The target is an HTH gntR-type domain-containing protein from bacteria.

Target sequence: MKIVISANSSLAIYEQIVNQLKNAIFNHELCAGEALPSIRMLASDLEVSVITTKRAYEELEKEHLIRSVAGKGFYVCDANTDYLKEKQYRMLERKMTEILEECKKAGMEQEEILSMTEELLSDIE

Starting minibinder sequence: PSKEEIRRLWRIYLRVRRRHTAIINSLARTLAGEDEDDEDDDDGALEGLSDEDLRFLYAIDDIFERFMKRMYNAIMELAAAQ

A model of the two together, with the target as the first chain:
């Protein structure tokens, strides 16, 4: 899996890590029982502090997406399918809300937003 | 400012980021009590941090990241002004 840190993002670096790992879990790039890199290895690879990475892993652990195994490291949890679908839906809902807020700031009317959404959906696939 | 001056500022940005990262990592080792062995290949030292120490380190990391964001934006503004 590949994580890309953007200095231009409004998100803190640890939040960027959390979101990208969540997406990898939701889309099955990281499967249940799969090992994640150690905190130190990931921090070195991304050139960020170990505290940034530890914070990201703690957030994922709080959400029950990964778990710590003493002496072994961190692993993707074997969460049931309904739980994972609910988490994915909430994340997509949040992203959509953010986009809609930006559209309104740009002065778009509801009809324009709906029309654009229909056009974008027709272009997918 | 010239393209060379902007490139120099980006190099300074990266150097400052690396130095701050090293400082944060050193603070974590010190608070975890791992001063005798500086070779940290695993996450064991990080498990020795108390919740209070972690919150302190998170606060310091937040301050550092805010500073780096302000530096990033300042360089971007200078680059856009030419």
């Amino acid at each position: 899996m590949k994580i890309v840190i953007s200095a231009n993002s409004s998100l803190a670096i640890y939040e960027q890590i959390v979101n990208q790992l969540k997406n990898a879990i939701f889309n099955h790039e990281l499967c249940a029982g799969e090992a994640l890199p150690s905190i130190r290895m990931l921090a070195s690879d991304l050139e960020v502090s170990v505290i940034t990475t530890k914070r990201a892993y703690e957030e994922l652990e709080k959400e029950h997406l990964i778990r710590s195994v003493a002496g072994k490291g961190f692993y993707v949890c074997d969460a049931n399918t309904d739980y994972l679908k609910e988490k994915q839906y909430r994340m997509l809902e949040r992203k959509m809300t953010e986009i809609l807020e930006e559209c309104k700031k740009a002065g778009m009317e509801q009809e324009e937003i709906l029309s654009m959404t229909e056009e974008l959906l027709s272009d997918i696939e | 400012p010239s393209k060379e001056e902007i490139r120099r500022l980006w190099r300074i940005y990266l150097r400052v980021r690396r130095r701050h990262t090293a400082i944060i990592n050193s603070l974590a080792r010190t608070l975890a009590g791992e001063d005798e062995d500086d070779e940290d290949d695993d996450d064991g030292a990080l498990e020795g941090l108390s919740d209070e120490d972690l919150r302190f380190l998170y606060a310091i990391d937040d301050i550092f990241e805010r500073f780096m964001k302000r530096m990033y934006n300042a360089i971007m503004e200078l680059a856009a002004a030419q």

All structures and binding outcomes described here are computed predictions rather than measurements.

## Variant 1

When Asp40 to Val, Asp43 to Gln and Glu65 to Met are introduced into the starting binder, predicted binding declines sharply. In the binder's loop, Asp43 hydrogen-bonds to the backbone of target Ile39 and Arg40, whereas Gln only grazes target Ser38, Gly73 and Phe74. The backbone bond from binder Asp42 to target Arg40 also disappears. Val40 stays peripheral, and Met65, like Glu, rests against target Ile13. No single swap can be blamed, and the starting design remains the incumbent.

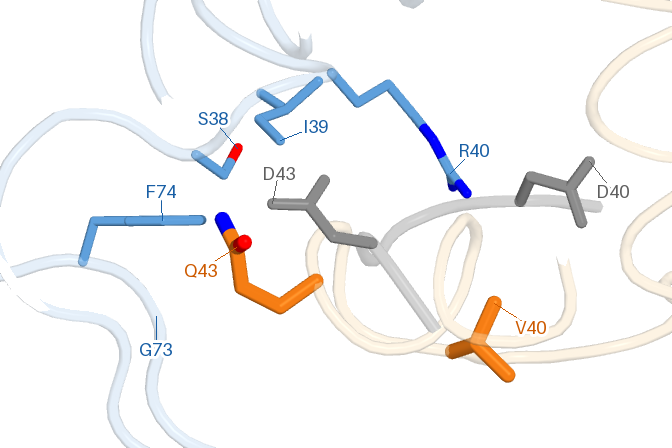
Asp43 to Gln and Asp40 to Val, with old side chains gray, new ones orange, and target Ser38, Ile39, Arg40, Gly73 and Phe74 blue. The close-ups each come from a single predicted structure, whose polar contacts are dashed; the description keeps to bonds found in a majority of the models.

## Variant 2

For Thr21 to Ile with Met68 to Phe, the computed verdict is improved binding. Position 21, in the binder's first helix, lies against target Val48 and Ser49 before and after, and the more hydrophobic Ile may suit that patch. Neither residue at 68 keeps a steady target contact. Elsewhere, binder Arg17 gains a hydrogen bond to the backbone of target Glu47, and binder Asp61 meets target Ile51. Both swaps are carried forward.

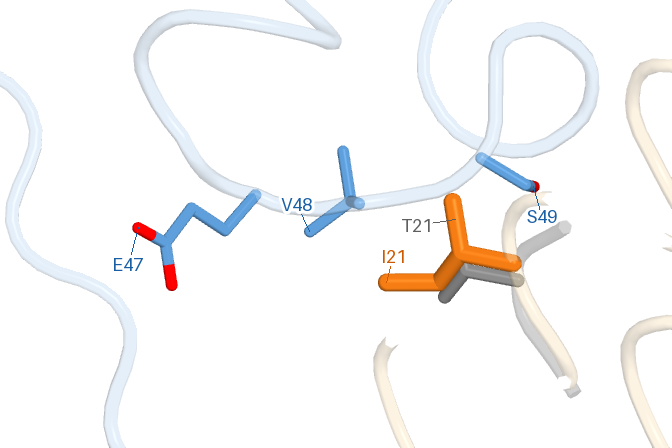
Thr21 to Ile, with target Glu47, Val48 and Ser49.

## Variant 3

After Asp43 to Glu and Glu65 to Gln, predicted affinity stays near that of the incumbent, which is kept. The longer Glu43 gives up the backbone of target Ile39 and Arg40 and settles against target Gly73 and Phe74. Gln65 still touches target Ile13 but no longer bonds to its backbone. The loop's hydrogen bonds thus seem dispensable, so their loss alone is unlikely to explain variant 1.

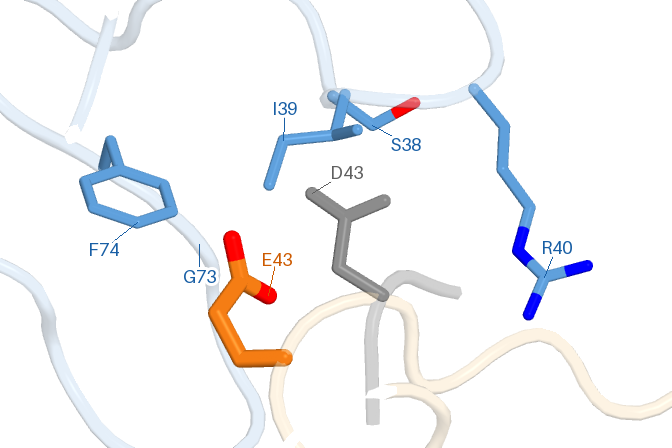
Asp43 to Glu, with target Ser38, Ile39, Arg40, Gly73 and Phe74.

## Variant 4

Leu27 to Met, Glu47 to Leu and Glu65 to Asp are predicted to render the binder more potent than the incumbent. In the second helix, binder Glu47 only brushes target Ser68, while Leu reaches the ring of target Phe74, plausibly a useful hydrophobic contact. In the third helix, the shorter Asp65 keeps the contact with target Ala12 and the bond to the backbone of target Ile13. Position 27 stays off the interface. All three swaps are carried forward, with their separate contributions unresolved.

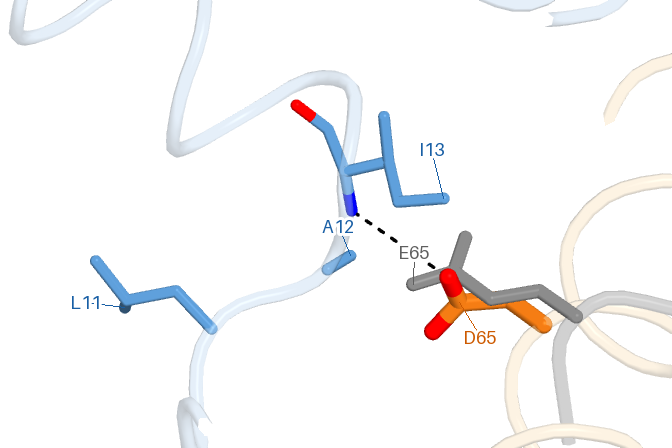
Glu65 to Asp, with target Leu11, Ala12 and Ile13.

## Variant 5

Next to the incumbent, the variant with Arg17 to Tyr, Leu46 to Trp and Leu57 to Val is predicted to bind worse. Binder Leu46 nestles among target Ile39, Arg40 and Val50, but the bulky Trp leaves that site, and neighboring loop contacts loosen. Tyr17 preserves the bond to the backbone of target Glu47. Val57 still meets target Ile51, though its shorter side chain may cover it less well.

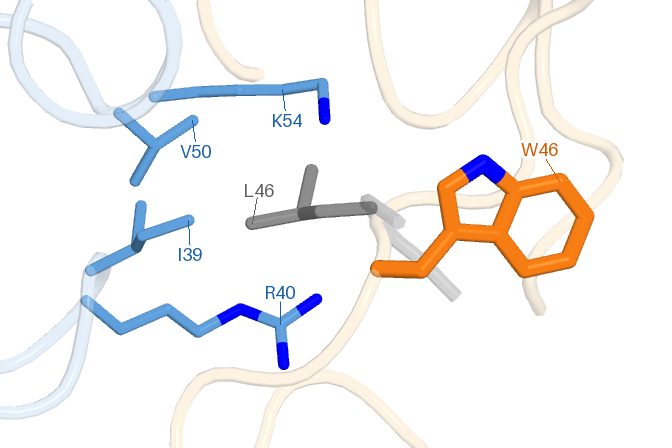
Leu46 to Trp, with target Ile39, Arg40, Val50 and Lys54.

## Variant 6

With Ile21 to Thr, Ile24 to Val and Asp61 to Gln, the modelled binder appears to bind about as tightly as the incumbent, which stays. The smaller Thr21 and Val24 maintain the contacts along target Val48, Ser49 and Ile51. Binder Asp61 hydrogen-bonds to target Ser49 and Thr52, and Gln retains the Ser49 bond, suggesting that a neutral polar group suffices. Restoring Thr21 has no evident cost in this combination, a caution against crediting Ile21 alone for variant 2.

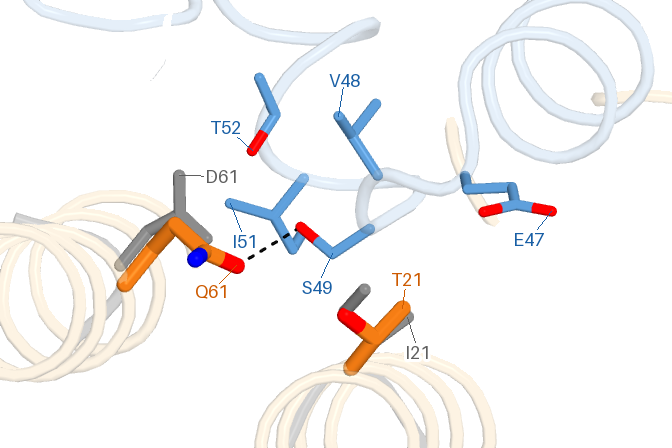
Asp61 to Gln and Ile21 to Thr, with target Val48, Ser49, Ile51 and Thr52.

## Variant 7

When Arg17 to Lys, Ile21 to Thr and Asp61 to Gln enter the incumbent, predicted binding holds steady. Lys17 loses the bond to the backbone of target Glu47, and Thr21 touches target Ser49 without reaching Val48. Gln61 again bonds to target Ser49. The binder's Arg17 contact therefore looks optional, and the swaps are not adopted.

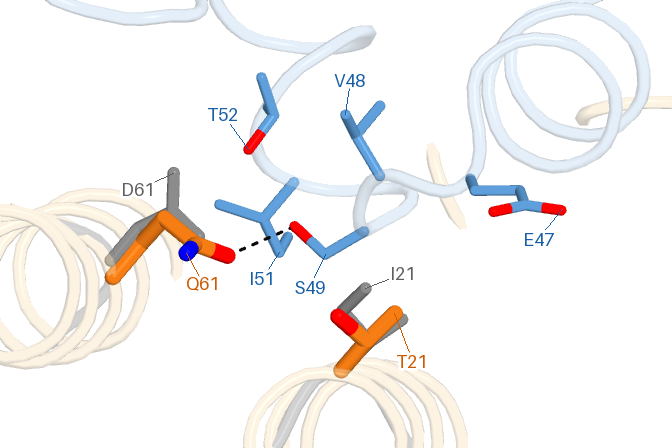
Asp61 to Gln and Ile21 to Thr, with target Glu47, Val48, Ser49, Ile51 and Thr52.

## Variant 8

For Ile24 to Val, Leu46 to Lys and Tyr58 to Phe, the computed verdict is essentially unchanged binding, and the incumbent stands. Lacking a hydroxyl, binder Phe58 cannot hydrogen-bond to target Glu58, yet it still lies across target Ile51, Arg55 and Glu58. The ring thus seems more important than the bond. Lys46 vacates the site at target Ile39, Arg40 and Val50 with no net penalty, while Val24 keeps the contacts of Ile.

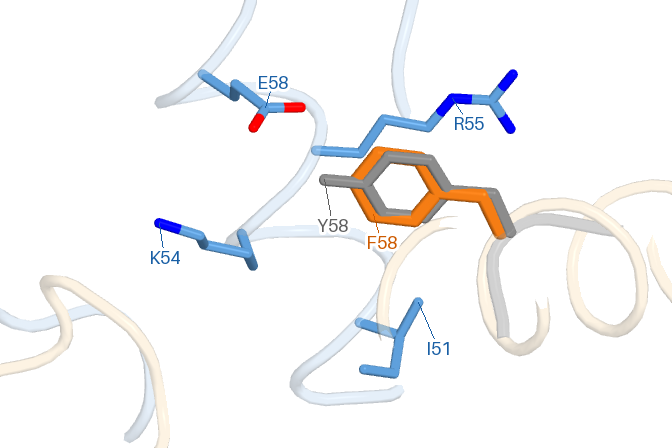
Tyr58 to Phe, with target Ile51, Lys54, Arg55 and Glu58.

## Variant 9

After Tyr13 to Ile, Arg17 to His and Tyr58 to Gln, predicted affinity is greatly diminished versus the incumbent. Binder Gln58 reaches target Ile51 and Arg55 but loses target Glu58, and binder Ala28 parts from target Ile51. Ile13 drops a marginal contact with target Ala7, and His17 only skims target Glu47. Since the bond from position 17 is expendable in earlier variants, loss of the broad ring at 58 is the likelier cause.

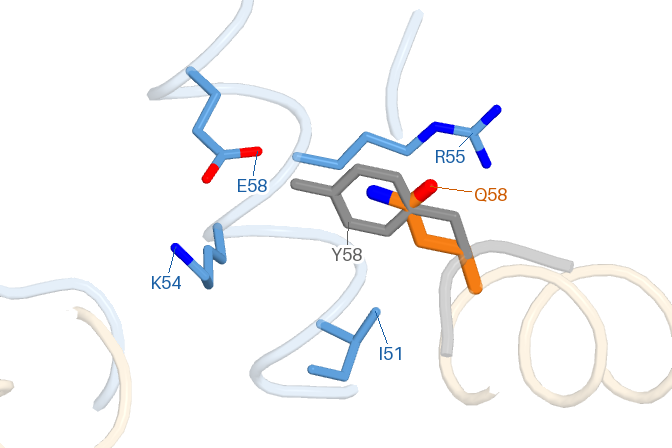
Tyr58 to Gln, with target Ile51, Lys54, Arg55 and Glu58.

## Variant 10

Arg17 to Leu, Ile21 to Val and Asp62 to Thr are expected to leave the binder about as potent as the incumbent. Leu17 has no steady partner, and Val21 still sits against target Val48 and Ser49. Thr62 replaces a salt bridge to target Arg55 with a hydrogen bond, so a negative charge seems unnecessary there. The incumbent is unchanged.

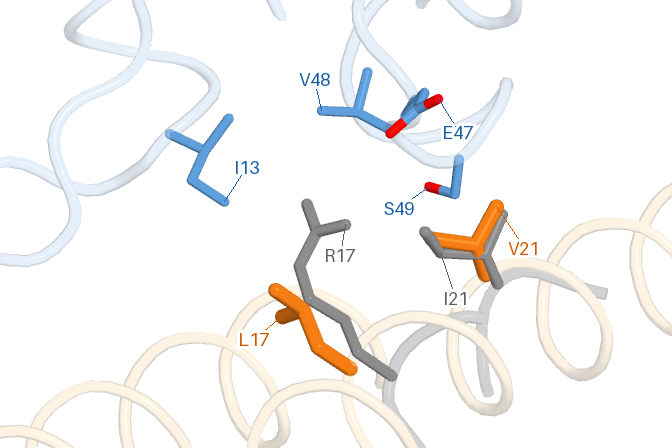
Ile21 to Val and Arg17 to Leu, with target Ile13, Glu47, Val48 and Ser49.

## Variant 11

Next to the incumbent, the variant with Leu54 to Met and Asp61 to Leu is predicted to bind far worse. Met54 keeps its contact with target Lys54 and adds target Ile51. Leu61 presses against target Ile51 and Thr52 but cannot hydrogen-bond to the hydroxyls of target Ser49 and Thr52. Given that Gln is tolerated, leaving those groups without a polar partner plausibly explains the drop. Binder Asp65 also loses its contacts, but it does so harmlessly in variants 6 and 7.

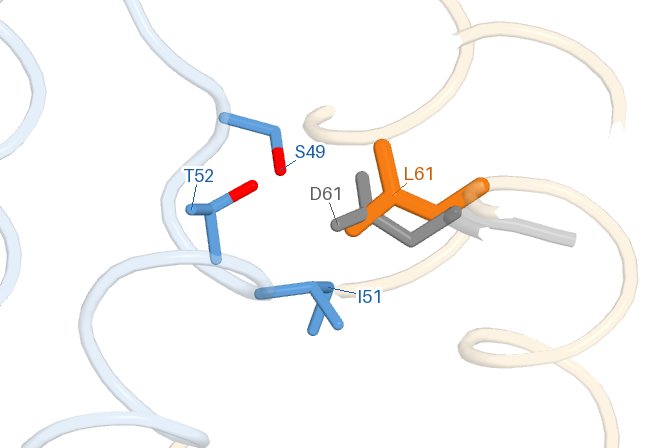
Asp61 to Leu, with target Ser49, Ile51 and Thr52.

## Variant 12

With Arg17 to Lys, Glu34 to Asp and Leu46 to Asp, the modelled binder appears to hold the target about as tightly as the incumbent, which is retained. Lys17 releases target Glu47, the shorter Asp34 loses a salt bridge to target Arg40, and Asp46 leaves target Ile39, Arg40 and Val50. Backbone bonds in the adjoining binder loop go too. Tolerance of these losses suggests that the region around target Arg40 contributes little, and that displacing Leu46 does not by itself explain variant 5.

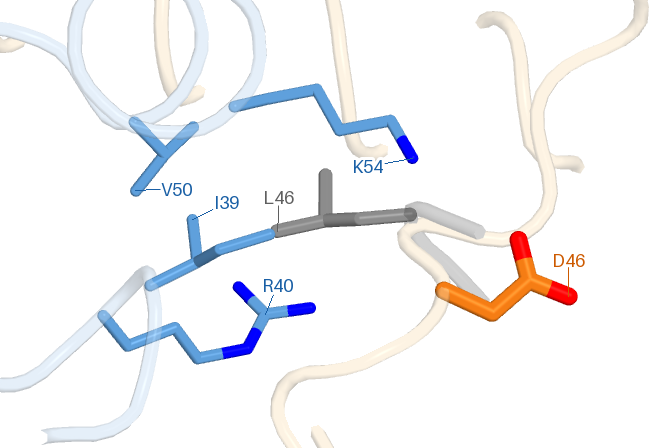
Leu46 to Asp, with target Ile39, Arg40, Val50 and Lys54.

## Variant 13

When Asp42 to Glu, Leu57 to Tyr and Asp65 to Tyr are introduced into the incumbent, predicted binding falls steeply. Glu42 keeps its backbone bond to target Arg40, but Tyr57 scarcely reaches target Ile51, against which Leu rests. Tyr65 trades the bond to the backbone of target Ile13 for one to that of Ser49, lying against target Ile13 and Val48. Binder Asp51 also approaches the like-charged target Glu58, which loses its bond to binder Tyr58. The added bulk may shift how the helices sit.

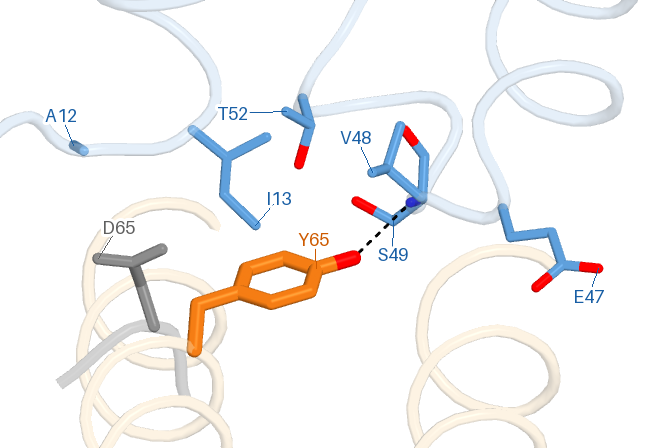
Asp65 to Tyr, with target Ala12, Ile13, Val48 and Ser49.

## Variant 14

For Ile24 to Leu, Lys69 to Leu and Tyr72 to Leu, the computed verdict is much weaker binding than the incumbent's. Leu24 keeps the same partners, target Ser49 and Ile51. Leu69 exchanges a hydrogen bond to the backbone of target Leu11 for contact with target Ile13, and Leu72 retains target Ala7 but loses Asn8. This target loop may prefer a hydrogen-bond donor and a broad ring to aliphatic side chains, although the altered shape at 24 could also matter.

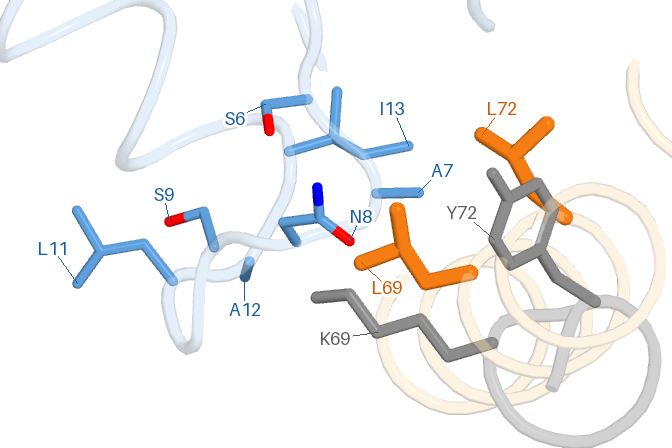
Lys69 to Leu and Tyr72 to Leu, with target Ala7, Asn8, Leu11 and Ile13.

## Variant 15

After Asp42 to Phe, Leu57 to Phe and Tyr58 to Arg, predicted affinity is diminished relative to the incumbent. Binder Arg58 forms a salt bridge with target Glu58, but it abandons target Ile51 and brings positive charge close to target Arg55 and Lys62. Phe57 stays on target Ile51, and Phe42 leans on target Arg40 and Val50. Binder Asp61 also loses its bond to target Ser49. Repulsion and lost packing may outweigh the new contacts.

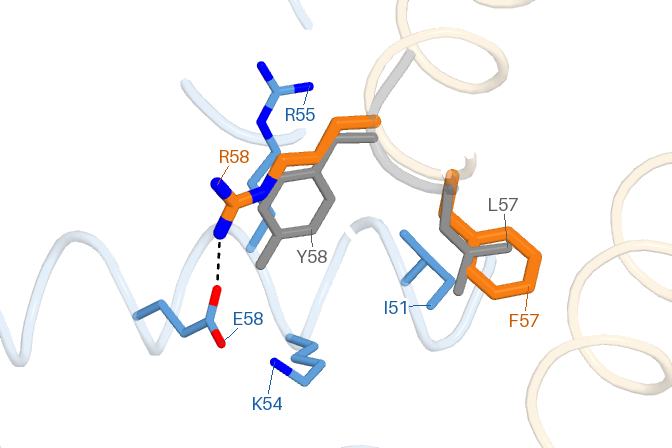
Tyr58 to Arg and Leu57 to Phe, with target Ile51, Lys54, Arg55 and Glu58.

## Variant 16

Ile24 to Val and Gly44 to Glu are predicted to leave the binder roughly as potent as the incumbent. Val24 again preserves the contacts with target Ser49 and Ile51, so a smaller branched side chain seems sufficient. Position 44, in the second helix, has no steady target contact as either Gly or Glu. Neither swap is carried forward.

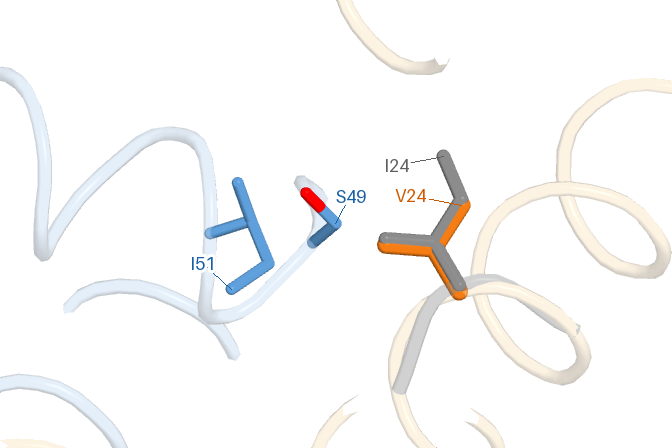
Ile24 to Val, with target Ser49 and Ile51.

## Variant 17

Next to the incumbent, the variant with Asp43 to Glu, Tyr58 to Asn and Asp61 to Leu is expected to bind far worse. Here Glu43 keeps the bonds to the backbone of target Ile39 and Arg40 and also bonds to target Ser38. However, the short Asn58 hardly reaches target Ile51 and Arg55, and Leu61 again forfeits the bonds to target Ser49 and Thr52. A well-attached loop apparently cannot offset these losses in the third helix.

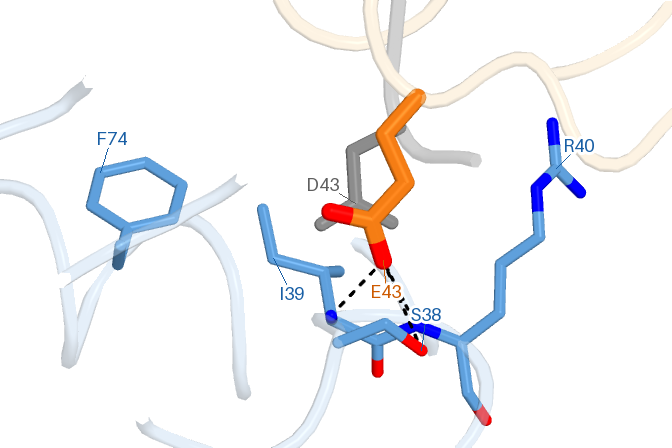
Asp43 to Glu, with target Ser38, Ile39, Arg40 and Phe74.

## Final design

The best design overall is variant 4, which is predicted to bind far better than the start. It carries Thr21 to Ile, Leu27 to Met, Glu47 to Leu, Glu65 to Asp and Met68 to Phe.

Final sequence: PSKEEIRRLWRIYLRVRRRHIAIINSMARTLAGEDEDDEDDDDGALLGLSDEDLRFLYAIDDIFDRFFKRMYNAIMELAAAQ

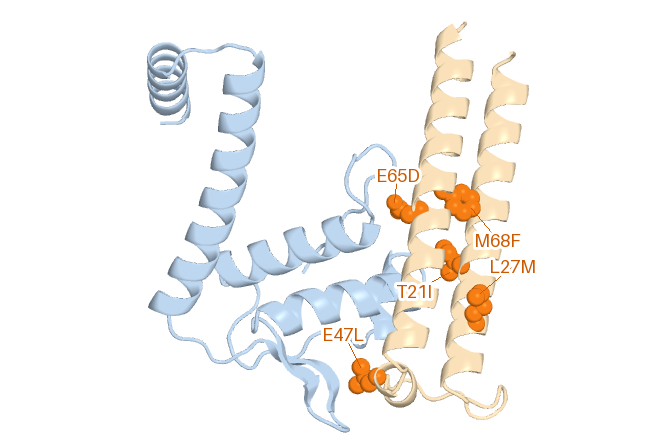
The final complex, with the target pale blue, the binder pale orange and side chains that differ from the start as orange spheres.

## What the predictions favor

Because every variant combines swaps, preferences at single positions are inferences. The interface appears to rest on the binder's first and third helices, which surround target Ile51. The predictions favor an aromatic ring, Tyr or Phe, at binder position 58, and a polar residue, Asp or Gln, at 61 to bond with target Ser49. They also favor Leu at 57, Ile or Val at 24, and a branched Ile, Val or Thr at 21.

Along the target's N-terminal segment, the favored binder residues are Asp65 (with Glu or Gln plausible alternatives), Lys69 and Tyr72. Binder Leu47 offers a hydrophobic partner for target Phe74, and position 62 accepts Asp or Thr opposite target Arg55. Binder positions 17, 34, 44 and 46 look more permissive.

The swaps to avoid are those that accompany weaker predicted binding, chiefly Leu at binder position 61 and Gln, Asn or Arg at 58. The predictions also caution against Val or an aromatic ring at 57, Met or Tyr at 65, and replacing Lys69 and Tyr72 together with Leu.